Scientist: The target is the fibronectin type-III domain of human leucine-rich repeat and fibronectin type-III domain-containing protein 2.

Its sequence is: PPERAVLVSEVTTTSALVKWSVSKSAPRVKMYQLQYNCSDDEVLIYRMIPASNKAFVVNNLVSGTGYDLCVLAMWDDTATTLTATNIVGCAQFFTKAD

The starting minibinder is: DDDDVPPDQRETVEFFVEQANRNPKLSAARFRVIREYRRGRISRREALVRILSLYFPKMSRAELRSILSGLSPAALRYLLRRFEQ

Computed backbone of the complex, before any changes:
């Protein structure tokens, strides 16, 4: 997907507003998942977002820090009864310094 | 109190419950975990990690713990209650 599919705005020292869009031709999405980490830490943080939402505020971020963030769409794979995922898009942002 | 569950998190809980409803063959395993919780052998969070791992086998325990850490205490209580049904 285009890099502009996920947009980050309203960045503070500890939070950011994340918004995304999906193609109308995409499969029926059941849930979104945000995955993010700060640039020097490979440990991902995972958040589940209802399919009715295309925005989420990430909180409890470290000030003056770079972050990598991706949004994934999830739907039911009826053939396996497992959840299928694909990346909607990714973004990088920096929190404001204290 | 179930009324304290944020609306977005209620929808997330319902998504997890739907996966259990779609996989009734895993119910015996789910209730074995619930029994360990009721006996005081594991915490609510650990019970939820184990139950969710049944329905989301591709997710690691670390991923599941991270997901649960984003839910309010009310949402966690609500999710477990739904799994007890």

All structures and outcomes here are computed predictions, with no binding measured.

What happens on mutating the binder's threonine 12 to serine, in helix 1, and phenylalanine 56 to arginine, in a loop?

Colleague: Computed binding goes down sharply, so the starting design remains the running best. There, Thr12 rests against the target's Met48, and Phe56 only grazes the target's Thr83. The variant has no reliable placement, so its contacts are unknown. Serine may remove a useful methyl group, or arginine may disturb the loop, but the two effects can't be separated.

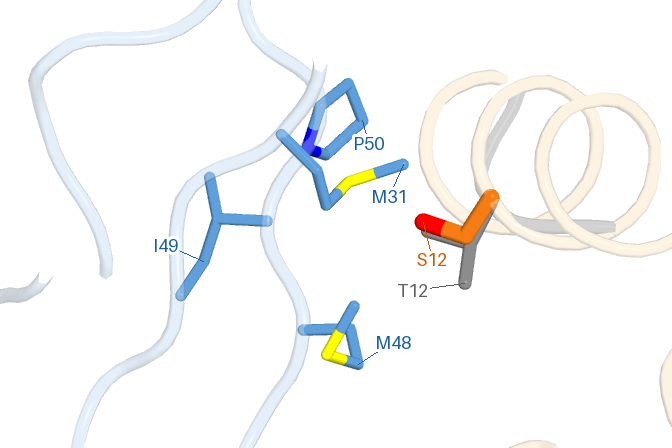
Threonine 12 to serine, overlaid on the earlier pose, with the old side chain gray, the new one orange, and target Met31, Met48, Ile49 and Pro50 blue. Dashes in these pictures mark polar contacts in a single prediction; some don't hold up in repeat predictions, and the text doesn't count them.

Scientist: How about the binder's glutamate 11 to alanine and glutamine 19 to leucine in helix 1, with isoleucine 67 to proline in helix 4?

Colleague: The predicted effect is strongly negative. In the running best, Glu11 lies against target Pro50 and hydrogen-bonds to Ser52, Gln19 brushes target Asp76 and Thr83, and Ile67 sits on target Tyr46 and Met48. No dependable complex emerges for the variant. Proline tends to break helices, which makes it a plausible culprit, though the other mutations may contribute.

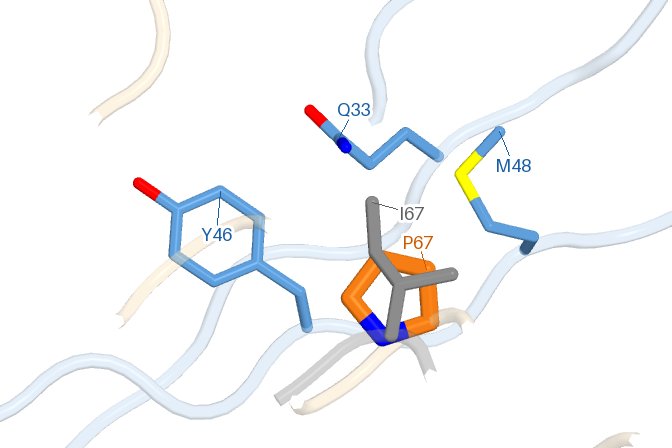
Isoleucine 67 to proline, with target Gln33, Tyr46 and Met48.

Scientist: What if the binder takes phenylalanine 15 to tyrosine in helix 1, plus glutamate 63 to histidine and isoleucine 67 to tyrosine in helix 4?

Colleague: Computed binding goes down. Position 15 keeps the target's Met31 and Met48 but trades Lys30 for Met74. His63 stays against target Tyr46 without glutamate's hydrogen bond to target Gln33. Tyr67 now bonds to Gln33 and reaches target Arg47 as well as isoleucine's old partners, while binder Thr12 loses touch with Met48. The bulkier side chains may unsettle the fit despite their new contacts.

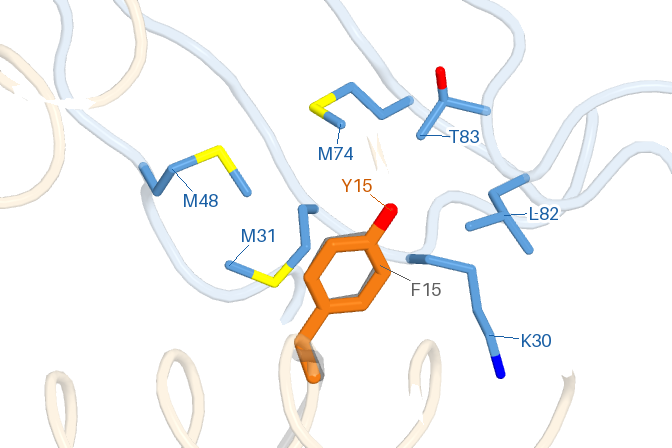
Phenylalanine 15 to tyrosine, with target residues including Lys30, Met31, Met48 and Met74.

Scientist: And the binder's phenylalanine 15 to aspartate, alone?

Colleague: That has a large negative predicted effect. The phenylalanine ring covers the target's Lys30, Met31 and Met48, whereas the aspartate design can't be placed with any certainty. A short, charged side chain is probably a poor partner for methionines, which offer little to replace the water it must shed.

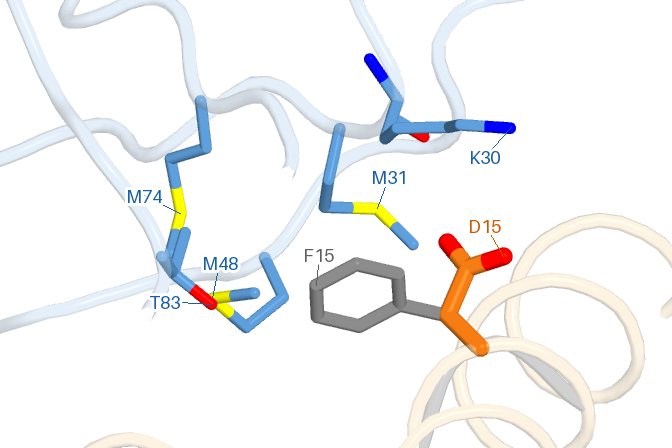
Phenylalanine 15 to aspartate, overlaid on the earlier pose, near target Lys30, Met31, Met48 and Met74.

Scientist: What does threonine 12 to isoleucine do in the binder's helix 1?

Colleague: Computed binding goes up a great deal, and this design becomes the running best. Where threonine meets only the target's Met48, isoleucine spans Met31, Met48 and Pro50. Binder Arg22 also gains a hydrogen bond to the backbone of target Thr81. Isoleucine keeps threonine's branched shape while replacing its hydroxyl with a larger hydrocarbon group, which likely fills this nonpolar patch better.

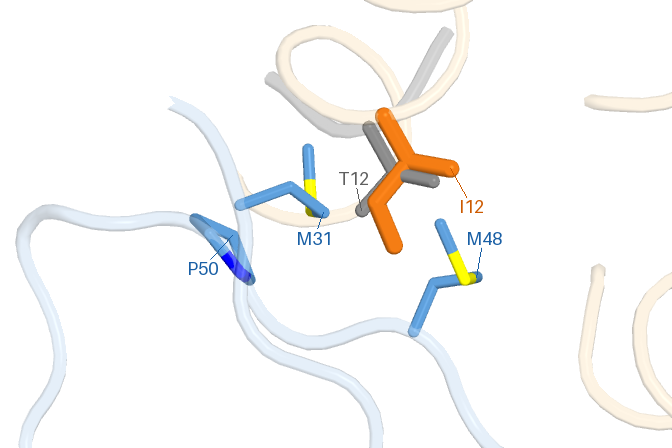
Threonine 12 to isoleucine, with target Met31, Met48 and Pro50.

Scientist: With Ile12 in place, what about the binder's lysine 58 to glycine and methionine 59 to tryptophan, both in a loop, and glutamate 63 to arginine in helix 4?

Colleague: The predicted effect is positive, and all three join the running best. Met59 only skims the target's Gln33 and Met74, but Trp59 settles against its Met48 and Met74. Arg63 keeps the hydrogen bond to target Gln33 and the contact with Tyr46, and position 58 has no lasting contact either way. A broad ring over the methionines is an appealing explanation, but this design doesn't isolate it.

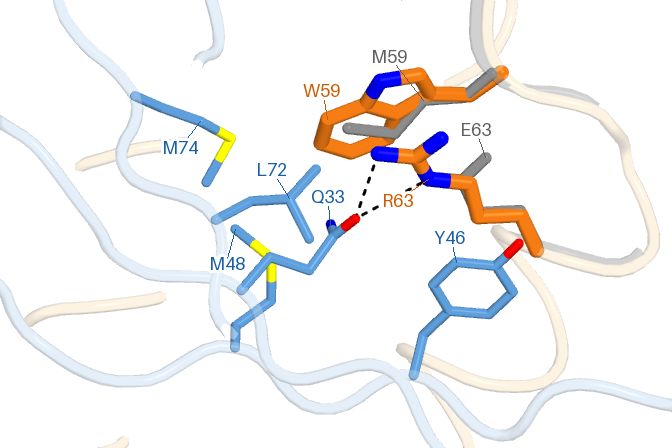
Glutamate 63 to arginine and methionine 59 to tryptophan, with target Gln33, Tyr46, Met48, Leu72 and Met74.

Scientist: How does glutamine 19 to valine fare, in the binder's helix 1?

Colleague: Computed binding is about level, and the running best stays. Gln19 in that design hydrogen-bonds to the target's Thr83, which valine hardly reaches. The bond seems to add little, perhaps because water can satisfy the same groups.

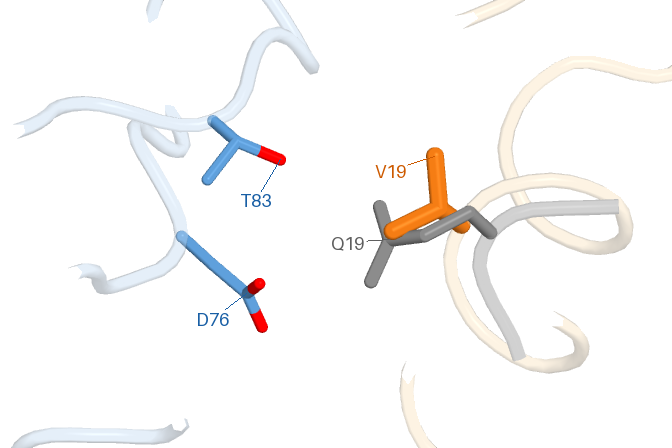
Glutamine 19 to valine, with target Asp76 and Thr83.

Scientist: Suppose glutamine 19 to valine comes with leucine 80 to methionine, in the binder's helix 5?

Colleague: The predicted effect is neutral, so neither is kept. Val19 again gives up the hydrogen bond to target Thr83, and neither side chain at position 80 engages the target. Binder Asn23 picks up a hydrogen bond to target Thr81, with no evident net benefit.

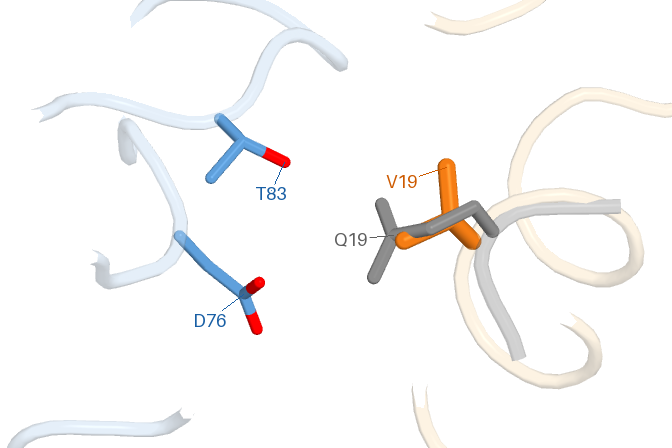
Glutamine 19 to valine, beside the target's Asp76 and Thr83.

Scientist: What about the binder's aspartate 8 to tyrosine, in helix 1, together with tryptophan 59 to valine?

Colleague: Computed binding goes down steeply. Tyr8 keeps aspartate's contact with target Pro50 and adds the target's Phe56, while position 59 leaves the target's Met48 and Met74 for Leu82. The binder shifts, bringing its own Phe15 and Phe56 onto Leu82 too. Its Gln19 loses the bond to target Thr83, and its Arg22 no longer rests against target Asp76. Valine may be too small to hold the loop over the methionines, although Tyr8 could also drive the shift.

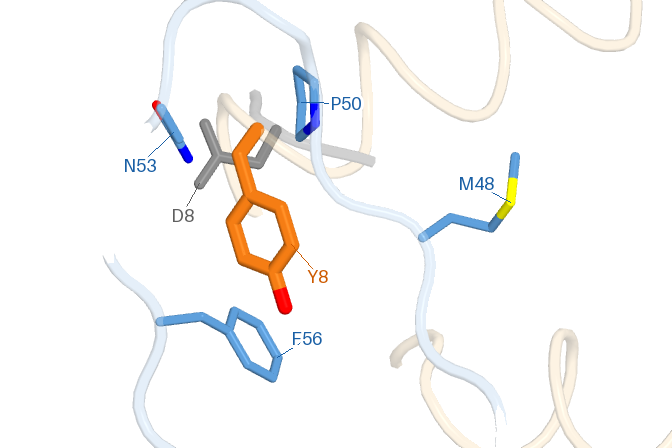
Aspartate 8 to tyrosine, with target Met48, Pro50, Asn53 and Phe56.

Scientist: And glutamate 11 to aspartate, in the binder's helix 1?

Colleague: There is essentially no change in computed binding, and Glu11 stays. The shorter side chain still meets target Pro50 but loses the hydrogen bond to target Ser52, which suggests that bond is dispensable. Binder Arg22 also comes near the like charge of target Lys30, without an apparent net cost.

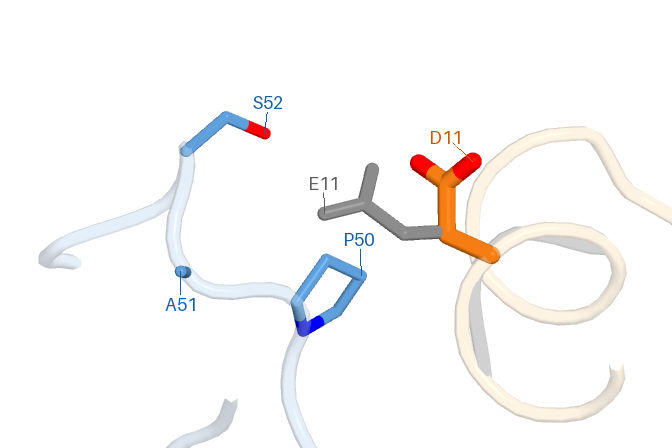
Glutamate 11 to aspartate, with target Pro50, Ala51 and Ser52.

Scientist: In the same helix, what follows from isoleucine 12 to lysine and glutamine 19 to aspartate?

Colleague: A strongly negative predicted effect. The running best has Ile12 on the target's Met31, Met48 and Pro50, and Gln19 bonded to target Thr83. The variant's position is too uncertain to assign contacts. Charge on the nonpolar patch is the likelier cause, since position 19 tolerates valine, but aspartate there could do harm of its own.

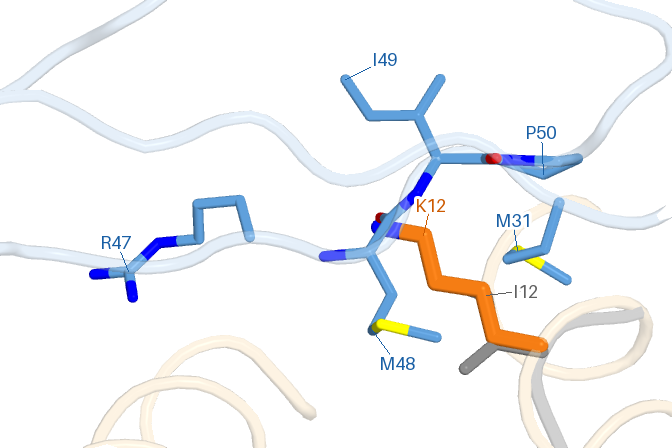
Isoleucine 12 to lysine, overlaid on the earlier pose, near target Met31, Arg47, Met48 and Pro50.

Scientist: What about the binder's asparagine 23 to tyrosine, in a loop, with serine 66 to leucine and isoleucine 67 to histidine in helix 4?

Colleague: Computed binding goes down by a wide margin, with no trustworthy arrangement for the complex. Beforehand, Asn23 only grazes target Thr81, and Ile67 lies on target Tyr46 and Met48. Ser66 nestles against Tyr46, hydrogen-bonds to that residue's backbone, and uses its own backbone to bond with target Arg47. Leucine lacks serine's hydroxyl and may crowd this strand, while histidine is more polar than isoleucine. No single mutation can be blamed.

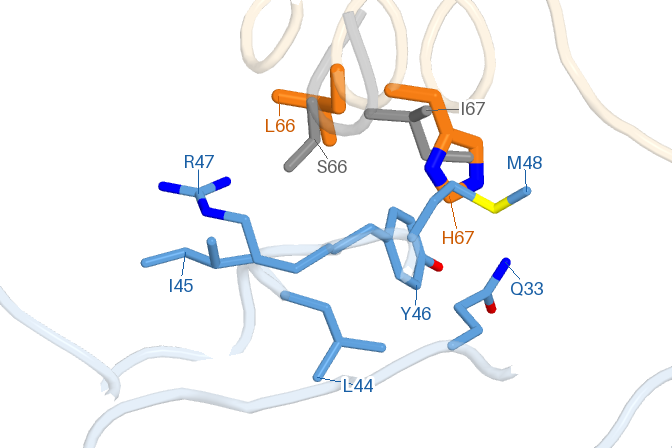
Isoleucine 67 to histidine and serine 66 to leucine, with target residues including Tyr46, Arg47 and Met48.

Scientist: How does the binder respond to aspartate 3 to glycine in a loop, valine 33 to alanine in helix 2, and glutamate 84 to alanine in helix 5?

Colleague: Computed binding holds steady, and none is carried forward. These positions make no sustained contact with the target before or after, which probably explains it. The hydrogen bond between binder Asn23 and target Thr81 appears here too.

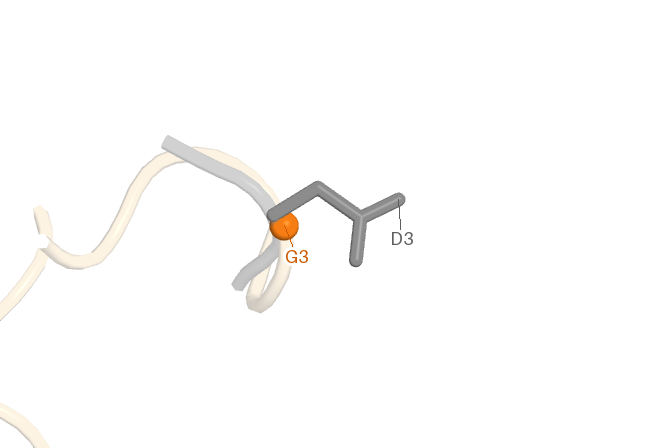
Aspartate 3 to glycine, with no target residue near enough to draw.

Scientist: And leucine 54 to valine, in the binder's helix 3?

Colleague: The predicted effect is neutral, leaving the running best as it is. Neither residue holds a contact with the target, and the binder seems to accommodate the smaller side chain.

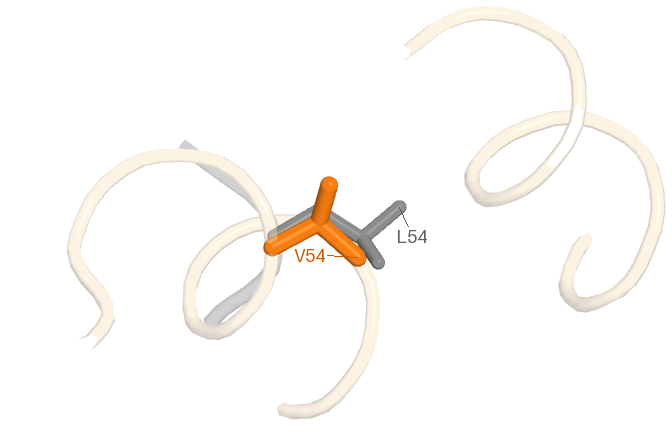
Leucine 54 to valine, with no target residue in drawing range.

Scientist: What does the binder's leucine 80 to methionine do by itself?

Colleague: It leaves computed binding about the same and isn't kept. One nonpolar side chain replaces another, and neither engages the target. Binder Asn23 again bonds to target Thr81, so that bond alone seems insufficient to improve the prediction.

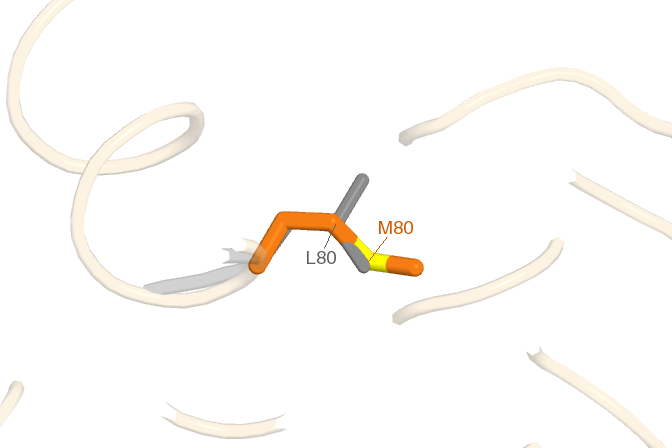
Leucine 80 to methionine, with no target residue close enough to show.

Scientist: What happens with the binder's phenylalanine 15 to arginine and serine 66 to tryptophan?

Colleague: The predicted effect is large and negative, and the variant finds no convincing position on the target. It gives up both the ring that covers target Lys30, Met31 and Met48 and the small residue that bonds to target Tyr46 and Arg47. Arginine, like aspartate earlier, may put charge where a nonpolar surface is preferred, and tryptophan may not fit beside the strand. Either could be enough.

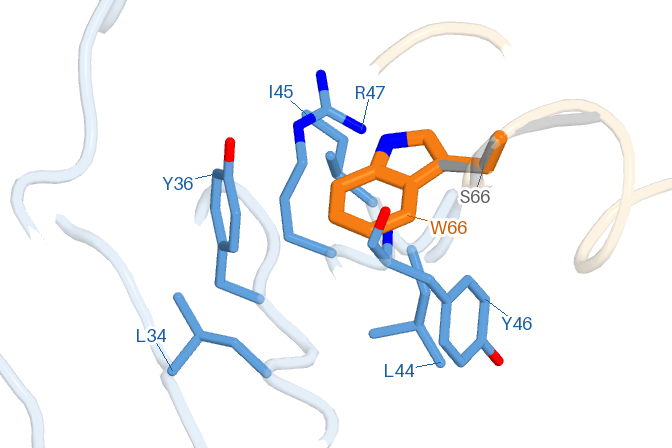
Serine 66 to tryptophan, overlaid on the earlier pose, with target residues including Leu44, Ile45, Tyr46 and Arg47.

Scientist: How about the binder's arginine 22 to glutamine in helix 1 and arginine 63 to lysine in helix 4?

Colleague: Computed binding scarcely moves, so both arginines stay. Gln22 loses the salt bridge to target Asp76 and only brushes that residue. Lys63 preserves the hydrogen bond to target Gln33 and the contact with Tyr46. The salt bridge looks nonessential, unless the lysine offsets its loss.

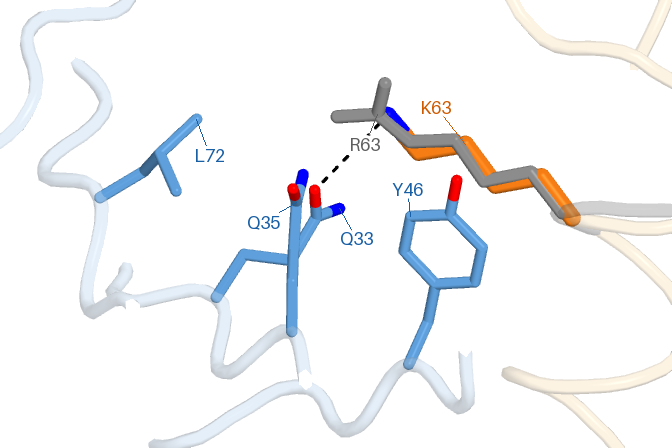
Arginine 63 to lysine, with target Gln33, Gln35, Tyr46 and Leu72.

Scientist: What of glutamate 36 to alanine and tyrosine 37 to phenylalanine in the binder's helix 2, plus alanine 75 to serine in helix 5?

Colleague: That design is neutral in the prediction and isn't adopted. None of these positions has a persistent target contact in either form. Elsewhere, binder Glu18 forms a salt bridge with target Lys30 but also approaches the negative charge of target Asp76, so attraction and repulsion may cancel.

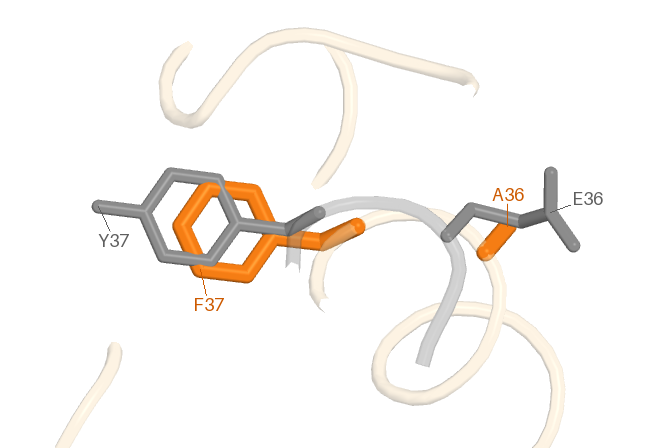
Glutamate 36 to alanine and tyrosine 37 to phenylalanine, with no target residue near enough to draw.

Scientist: And the binder's leucine 64 to alanine in helix 4, with leucine 79 to alanine in helix 5?

Colleague: Computed binding goes up, and both enter the running best. Neither position is in steady contact with the target before or after, so their own contacts don't explain it. Binder Arg22 gains a hydrogen bond to the backbone of target Thr80, and binder Asn23 bonds to target Thr81, though that also happens in neutral designs. Smaller side chains might let the helices settle differently, but that is conjecture.

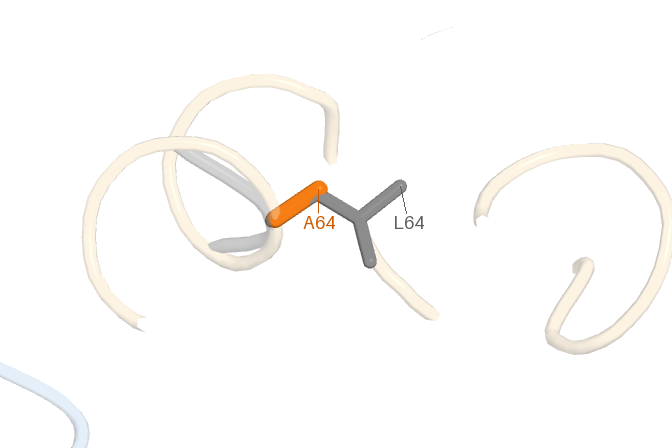
Leucine 64 to alanine, with no target residue close enough to show.

Scientist: Which design is best overall?

Colleague: That one, with computed binding far above the start and a confidently predicted interface. It carries threonine 12 to isoleucine, lysine 58 to glycine, methionine 59 to tryptophan, glutamate 63 to arginine, leucine 64 to alanine and leucine 79 to alanine.

Its sequence is: DDDDVPPDQREIVEFFVEQANRNPKLSAARFRVIREYRRGRISRREALVRILSLYFPGWSRARARSILSGLSPAALRYALRRFEQ

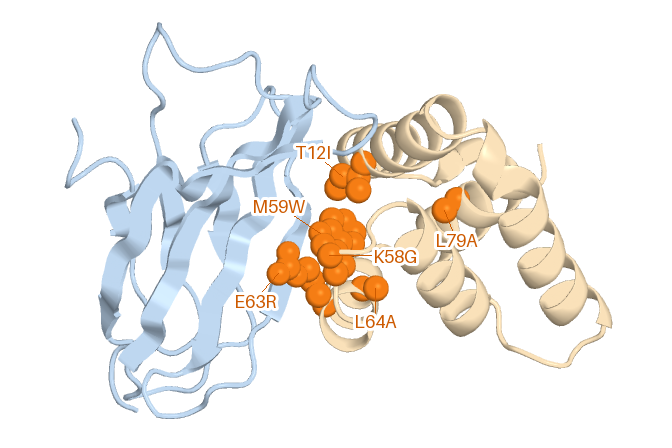
The whole final complex, with the target pale blue, the binder pale orange, and side chains that differ from the start as orange spheres.

Scientist: So what does this target want from a binder?

Colleague: The predictions favor nonpolar cover for the target's Met48 and neighboring Met31, Pro50 and Met74. The clearest evidence is for isoleucine at binder position 12 and phenylalanine at 15, each supported by a single mutation. Binder Phe16, Trp59 and Ile67 also gather around Met48, though 16 is never varied and the other two change only alongside other mutations.

Along the target's Tyr46 and Arg47, the favored designs keep a small hydrogen-bonding serine at binder position 66, with Ser69 also bonding to Arg47. At binder position 63, a long polar side chain such as arginine or lysine reaches target Gln33. The polar contacts of binder positions 11, 19 and 22 appear more forgiving, and most mutations outside the interface change little.

The predictions argue against charge at binder position 15 and, less directly, against charge at 12, a small residue at 59, bulk at 66, and proline or a polar ring at 67.